# Side-chain replacements in a minibinder against a bacterial response regulatory domain

A tyrosine, set in a helix beside a proline and an isoleucine, was the most distinctive residue of this binding site. Around it lay loops that mixed hydrophobic side chains with charged ones. The target was a bacterial response regulatory domain-containing protein, possibly just one domain of it, and the binder was an 84-residue helical miniprotein.

Target sequence: MAKKILVMDDDPTIVDYLVDLFKDNGYETCFAYNATEGFEALKNEKPDLITLDLDMPEVAGPLFYIRYTKIEEFKNIPVIVISGLHVPHRSIKKVVAALEKPIDREELLGIVRNTIGEGSSD

Starting binder: MKILTREELAEELLKIGKSSKSWEEAYEKMAKLLPRVPKYLKEIISFAIIAFANMSEENPDASKEEMEELIKEYVELIKKAKKQ

The predicted pose of the binder on its target:
Amino acid sequence: MAKKILVMDDDPTIVDYLVDLFKDNGYETCFAYNATEGFEALKNEKPDLITLDLDMPEVAGPLFYIRYTKIEEFKNIPVIVISGLHVPHRSIKKVVAALEKPIDREELLGIVRNTIGEGSSD
Amino acid sequence: MKILTREELAEELLKIGKSSKSWEEAYEKMAKLLPRVPKYLKEIISFAIIAFANMSEENPDASKEEMEELIKEYVELIKKAKKQ
């Protein structure tokens, strides 16, 4: 079965871009515009990887991270953080990468492949 | 609610590092601070919260000095950040 990626961003244009990028590369996708939808997607879609935008309103990004990493069923799902700023060098086990905008698609796809494997050719 | 200046945010972070007894206490205080953080700095604070949440699971027995040292790294990022 194809691996599934949850795309979390409040900007529908970014969601559409990332969803299309991942689908074109053989991954299934789901998305959420906020933390509430993100938790529903975790339950309903059971993704293998999350892309998490830090430029979401209020505390949506960090709140989502704190909560999902405390839930036994979901805590080991790897996350790629997307930010408009360079963020620090410290290794964070569940954060497999922190990517700066504008997103380099080859870099993103390389990290995804290294984390959850190649997309389905079917 | 008054939005903090860059300098006031740096001071608030240093206070959080000195007053907090755990990674969790620190990141909870940072989360409460977010509504007062200038927009161009919010991502730095959001990532700091994620980093501290990770440290609370990976290194829960960290010394006060280790927490304050990590806080200083985020203070330096805030000082270097450019307004947009």

All structures and outcomes described here came from computation, and none was measured in an experiment.

In the starting model, binder helix 3 lay across that tyrosine, target Y65, and reached target L54, P62 and I92. Binder helix 2 faced target V59, I66 and K70, while helix 4 met the loop carrying target P88 and R90. Each candidate was made from the best design so far and compared with it, and its replacements were carried forward only if it came out ahead.

1. The first candidate carried L77→Y in helix 4, where the leucine rested against target P88. It came out about level with the starting design in the prediction. The tyrosine lay against the same proline and found no additional partner, so the larger ring apparently had little to add.

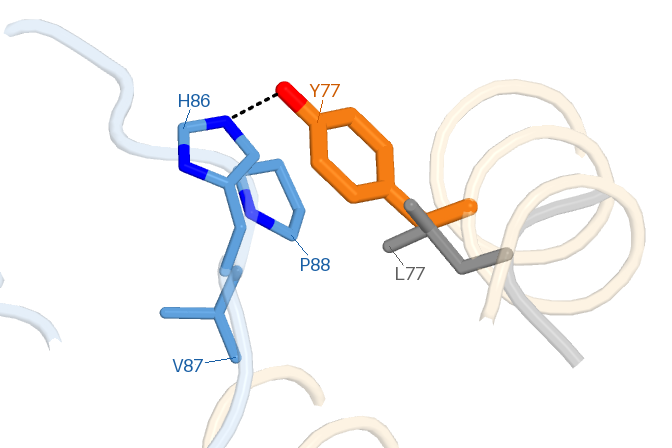
L77→Y beside target H86, V87 and P88, with the old side chain in gray, the new one in orange and target residues in blue. These views use one predicted model apiece and draw its polar contacts as dashes; the description keeps to bonds found in a majority of the models.

2. This candidate combined F47→L, E58→I and L77→K. Binder F47 lay among target L54, V81, V87, I92 and A98, while E58 touched target K93 and L77 touched target P88. The prediction put the combination behind. L47 reached only target L54, L85 and V87, I58 stayed against target K93, and K77 traded the proline for a hydrogen bond to the backbone of target H86. Reduced hydrophobic packing may have been the cost, but no single replacement could be blamed.

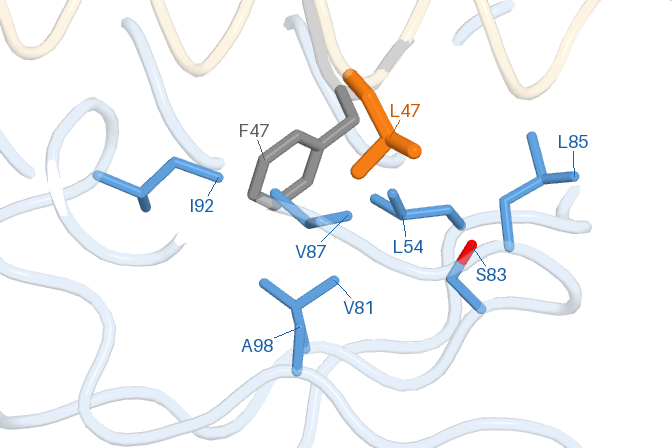
F47→L among target L54, V81, L85, V87, I92 and A98.

3. Here F47→L was joined by Y40→L and Y74→D. The phenylalanine occupied the hydrophobic patch around target V81, and the tyrosines only grazed target L85 and P88, respectively. The predicted result was essentially a tie. L47 touched target L54 and V87, and neither L40 nor D74 held a lasting contact. The phenylalanine ring therefore seemed dispensable, at least in this combination.

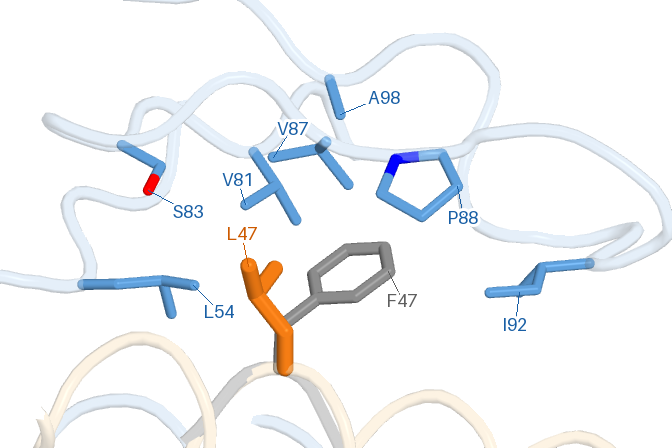
F47→L with target L54, V81, V87, P88 and I92.

4. Next came L34→E, F47→I and E73→D. Binder L34 leaned on target V59, F47 sat in its hydrophobic patch, and E73 formed a salt bridge with target R90. The candidate came out neither ahead nor behind. E34 still touched target V59, and I47 met target L54, L85 and V87, but the shorter D73 lost the salt bridge. Gains elsewhere, including a hydrogen bond from binder N54 to target Y65, may have offset the losses.

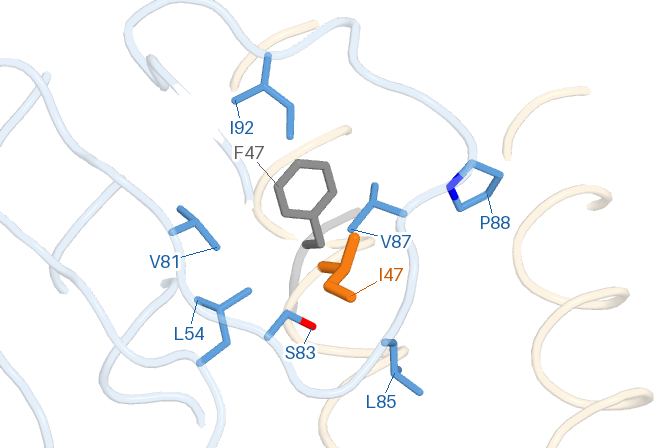
F47→I with target L54, V81, L85, V87 and I92.

5. A31→K put a long, charged side chain in helix 2, where alanine had just brushed target V59. In the prediction it finished roughly even with the starting design. The lysine extended toward target V59, L63 and I66 without settling against any of them, which suggested that length alone was of little use beside these nonpolar residues.

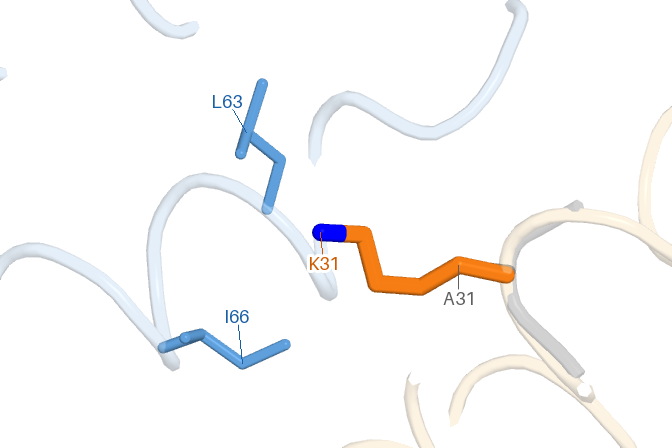
A31→K near target L63 and I66.

6. E43→A, F47→L and A51→Q were made together in helix 3. Binder E43 touched target L54, D55 and S83 and hydrogen-bonded to the backbone of target G84, but its charge lay close to the acidic target D53 and D55. F47 occupied its patch, and A51 skimmed target I92. This candidate came out ahead in the prediction and became the best design so far. A43 made only glancing contacts, L47 met target V87 and R90, and Q51 lay against target R90 and I92. Binder I50 also reached target I92. Relief of charge repulsion and the glutamine's new packing were both plausible causes, though neither was tested alone.

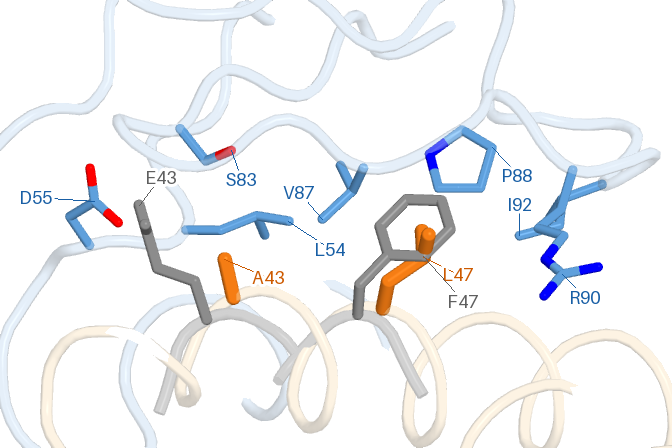
F47→L and E43→A with target L54, D55, S83, V87, R90 and I92.

7. I50→A shortened a helix 3 side chain that lay against target P62, Y65 and I92. The candidate fell far behind in the prediction. It could not be placed reliably on the target, so there were no new contacts to read. The isoleucine probably supplied hydrophobic bulk at the center of the interface that a methyl group could not match.

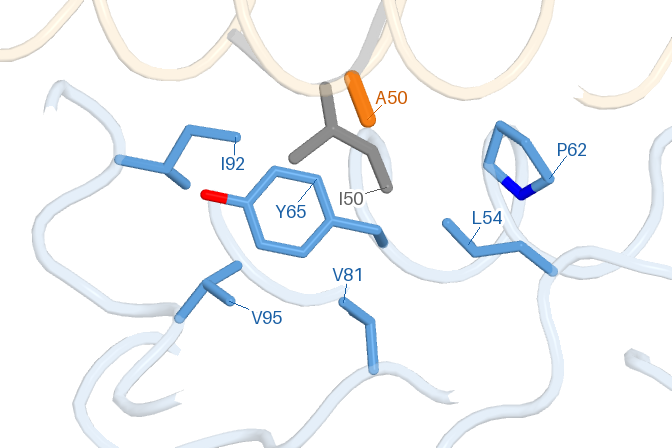
I50→A with target L54, P62, Y65, V81, I92 and V95.

8. With Y40→R, a tyrosine in faint contact with target L85 gave way to a positively charged residue. The prediction placed this candidate about level with the best design so far. The arginine touched the same leucine just as lightly, as might be expected at the margin of an interface.

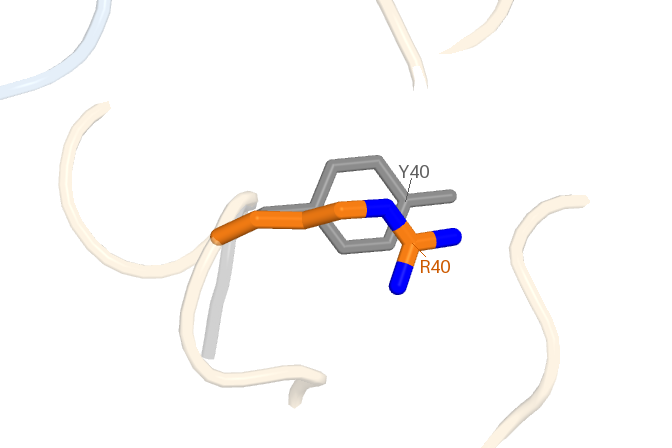
Y40→R, with no target residue near enough to be drawn.

9. I50→E introduced an acid where the isoleucine met target P62, Y65 and I92. It came out far behind, and the prediction offered no trustworthy arrangement of the complex. Burying a carboxylate strips away its water, and these uncharged neighbors probably offered little in return.

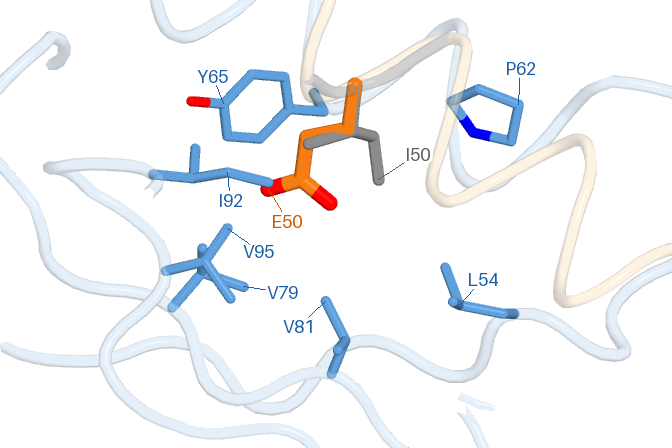
I50→E laid onto the earlier design's pose, with target L54, P62, Y65, V81 and I92.

10. Y74→W enlarged an aromatic residue in helix 4 that had only grazed target R90. The prediction put it ahead, and the tryptophan was carried forward. W74 pressed against target R90 and I92. Nearby, binder L47 gained target P88 and I92, and Q51 switched from packing against target R90 to hydrogen-bonding with it, although I44 lost target L85 and I50 lost target I92. The broad indole ring likely covered this loop better than tyrosine had.

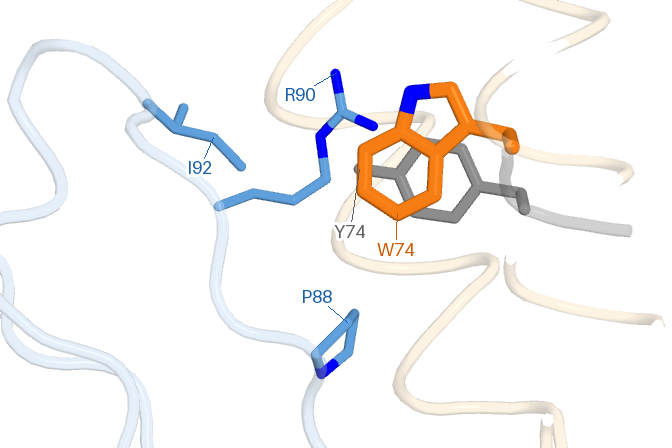
Y74→W beside target P88, R90 and I92.

11. L47→H placed a polar ring where leucine touched target L54, P88 and I92. This candidate ended far behind the best design so far in the prediction. The histidine met target L54 and V87. Binder Q51 lost its hydrogen bond to target R90, and binder N54 and E58 lost their polar links to target K93. Some new packing appeared elsewhere, but histidine seemed to suit the hydrophobic patch poorly and to unsettle the contacts farther along helix 3.

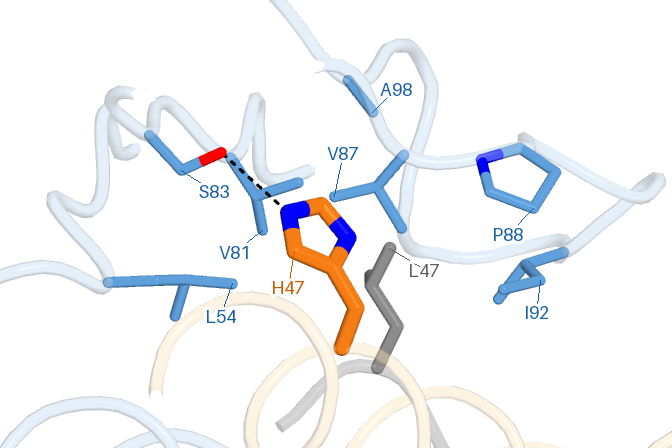
L47→H among target L54, V81, V87, P88 and I92.

12. A53→V added a little bulk to a helix 3 residue resting on target Y65. The two designs came out about even in the prediction. Valine reached target I66 as well, binder L34 gained target P62, and E57 formed a salt bridge with target K94, while Y27 lost its hydrogen bond to target K70. There was apparently room for valine, but no clear net benefit.

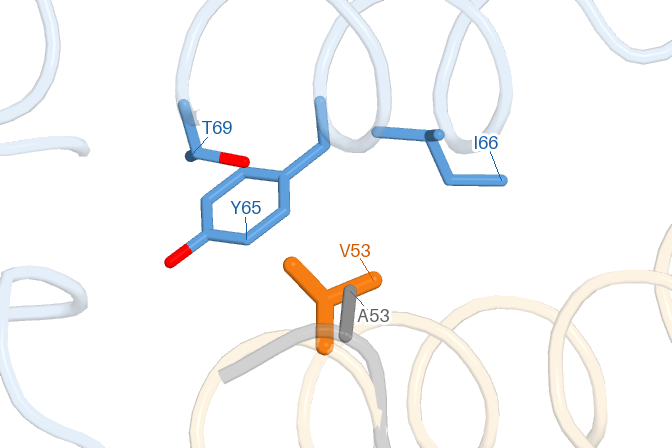
A53→V next to target Y65, I66 and T69.

13. L47→F and I50→N were paired, changing a leucine that touched target L54, P88 and I92 and an isoleucine that lay on target Y65. The pair came out far behind in the prediction. No dependable model of the complex emerged. Since phenylalanine had been accommodated in the starting design and other losses of I50 had been costly, the polar asparagine was the likelier cause, though it was not isolated.

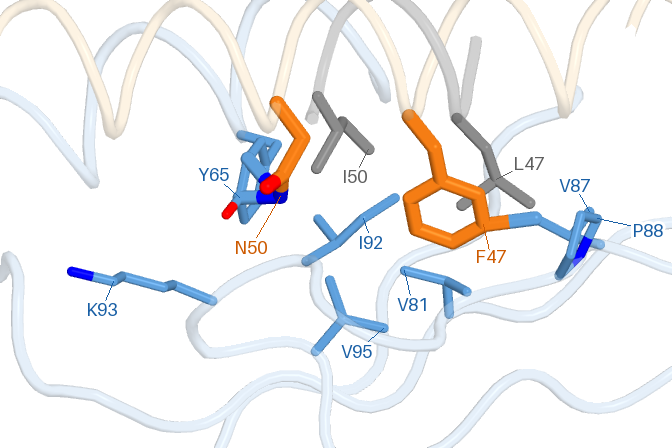
L47→F and I50→N with target Y65, V81, V87, P88 and I92.

14. I49→Y set an aromatic ring in place of an isoleucine that fitted against target P62 and I66. The prediction left this candidate far behind, with its position on the target uncertain. A long, rigid tyrosine may not have fitted where binder helix 3 met the target helix, but there were no reliable contacts to confirm this.

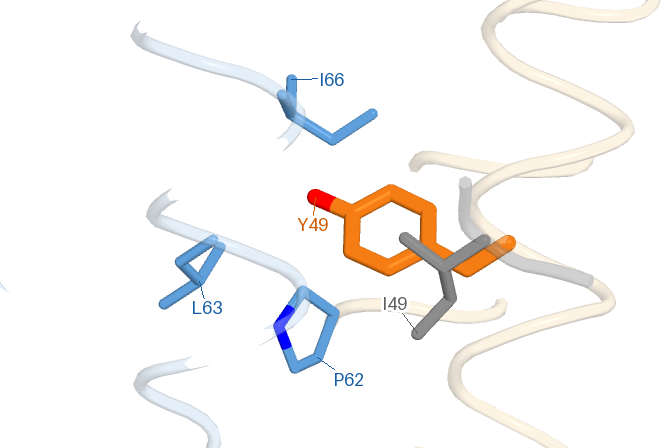
I49→Y facing target P62, L63 and I66.

15. L77→Y was tried on the updated binder, in which the leucine touched both target P88 and R90. It came out level in the prediction, or nearly so. The tyrosine kept those partners and added hydrogen bonds to target R90 and the backbone of target H89. Such bonds may have gained little if they merely replaced bonds to water.

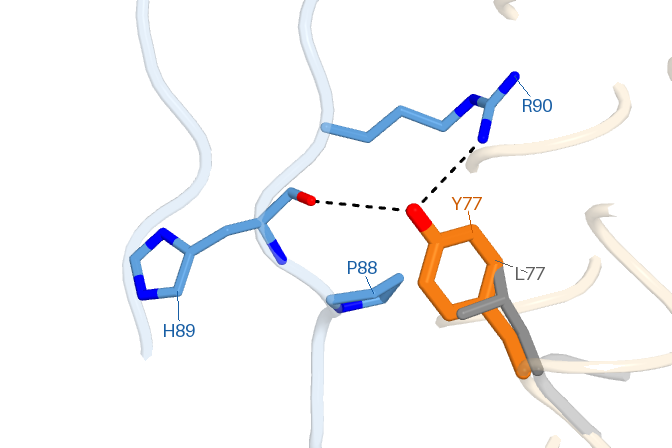
L77→Y beside target P88, H89 and R90.

16. A31→L and A53→V enlarged two alanines, the first scarcely reaching target V59 and the second resting on target Y65. Together they came out ahead in the prediction, and both were kept. L31 settled against target V59, P62 and I66, and V53 touched target Y65 and I66, while binder Y27 lost its hydrogen bond to target K70. Because A53→V alone had made no clear difference, the gain likely came from the leucine, perhaps with the valine's help. It covered a nonpolar surface that lysine had only skimmed.

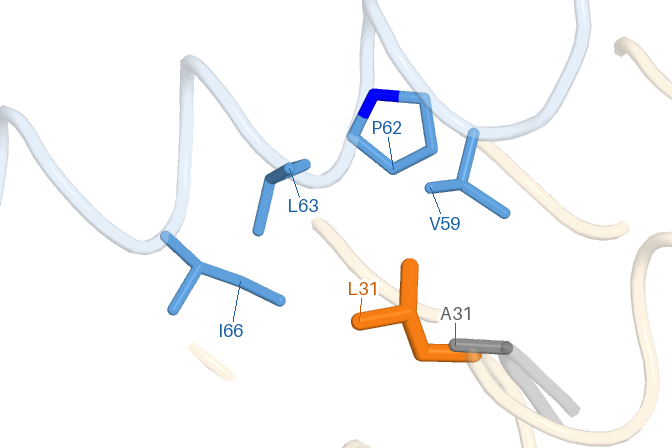
A31→L with target V59, P62, L63 and I66.

17. The same positions then received L31→Q and V53→L. The leucine had covered target V59, P62 and I66, and the valine had touched target Y65 and I66. In the prediction, this candidate trailed far behind. Q31 barely reached target I66, whereas L53 kept the valine's partners. Binder Y27 and I49 also lost target I66, and E24 lost its salt bridge to target K70. Loss of hydrophobic packing at position 31 was a likely reason, although crowding by L53 could not be excluded.

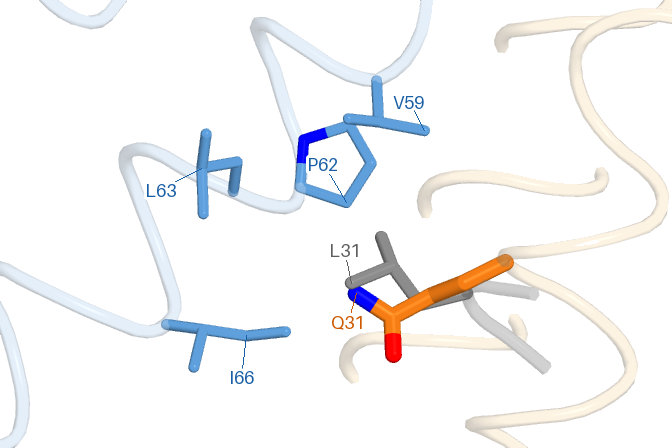
L31→Q with target V59, P62, L63 and I66.

18. I44→Y came with E57→D. The isoleucine lay against target H86 and P88, and the glutamate made only passing contact with target T69, K75 and K94. The candidate drew about even with the best design so far in the prediction. Y44 kept the same partners, D57 formed a salt bridge with target K75, and W74 gained target P88. The contacts did not explain why these additions brought no advantage.

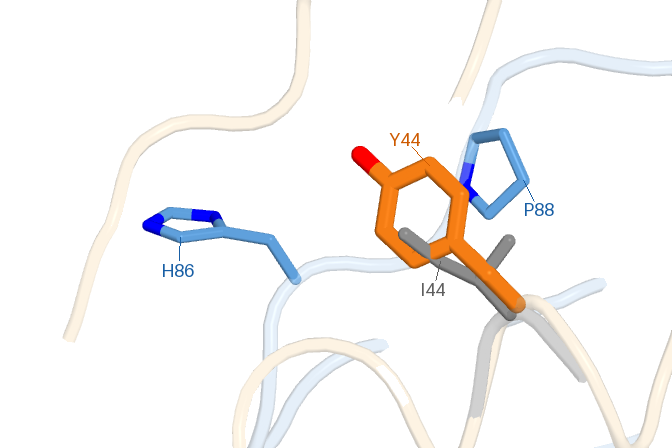
I44→Y beside target H86 and P88.

19. I49→M exchanged a branched side chain touching target P62 and I66 for a flexible, unbranched one. It came out far behind in the prediction. Methionine retained only target I66, and binder L31 lost its packing against target V59, P62 and I66. Hydrophobicity alone was apparently insufficient: the isoleucine's shape probably both fitted the target helix and supported L31.

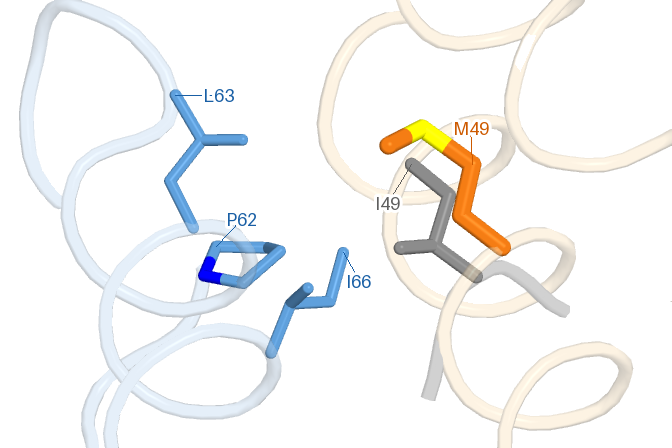
I49→M facing target P62, L63 and I66.

The best design overall was candidate 16, which carried A31→L, E43→A, F47→L, A51→Q, A53→V and Y74→W. It came out far ahead of the starting design in the prediction, and its interface was modelled with confidence.

Final binder: MKILTREELAEELLKIGKSSKSWEEAYEKMLKLLPRVPKYLKAIISLAIIQFVNMSEENPDASKEEMEELIKEWVELIKKAKKQ

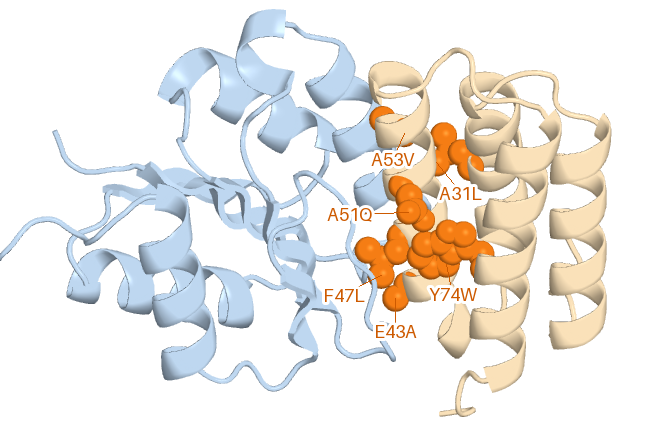
The whole final complex, with the target in pale blue, the binder in pale orange and side chains that differ from the start as orange spheres.

Against this target, the predictions favored a closely fitted hydrophobic center. Binder I50 lay on target Y65, I49 met target P62 and I66, and L31 extended that packing to target V59, with alanine or valine acceptable at binder position 53. Binder position 47 suited a nonpolar side chain such as leucine, facing target L54, V81, P88 and I92. Tryptophan at binder position 74 was preferred to tyrosine over target R90 and I92.

Around that center, the predictions favored a small, uncharged residue at binder position 43, near target D53 and D55, and glutamine at 51, though these were only tested together and alongside L47. The best model also held salt bridges from binder E24 to target K70 and from binder E73 to target R90, as well as hydrogen bonds from binder N54 to target Y65 and the backbone of target K93. Candidates with replacements at binder positions 40, 44, 57 and 77 brought no predicted gain, even when they added polar contacts. The choices to avoid, by these predictions, were a small or polar residue at 50, tyrosine or methionine at 49, histidine at 47, and glutamine at 31 paired with leucine at 53.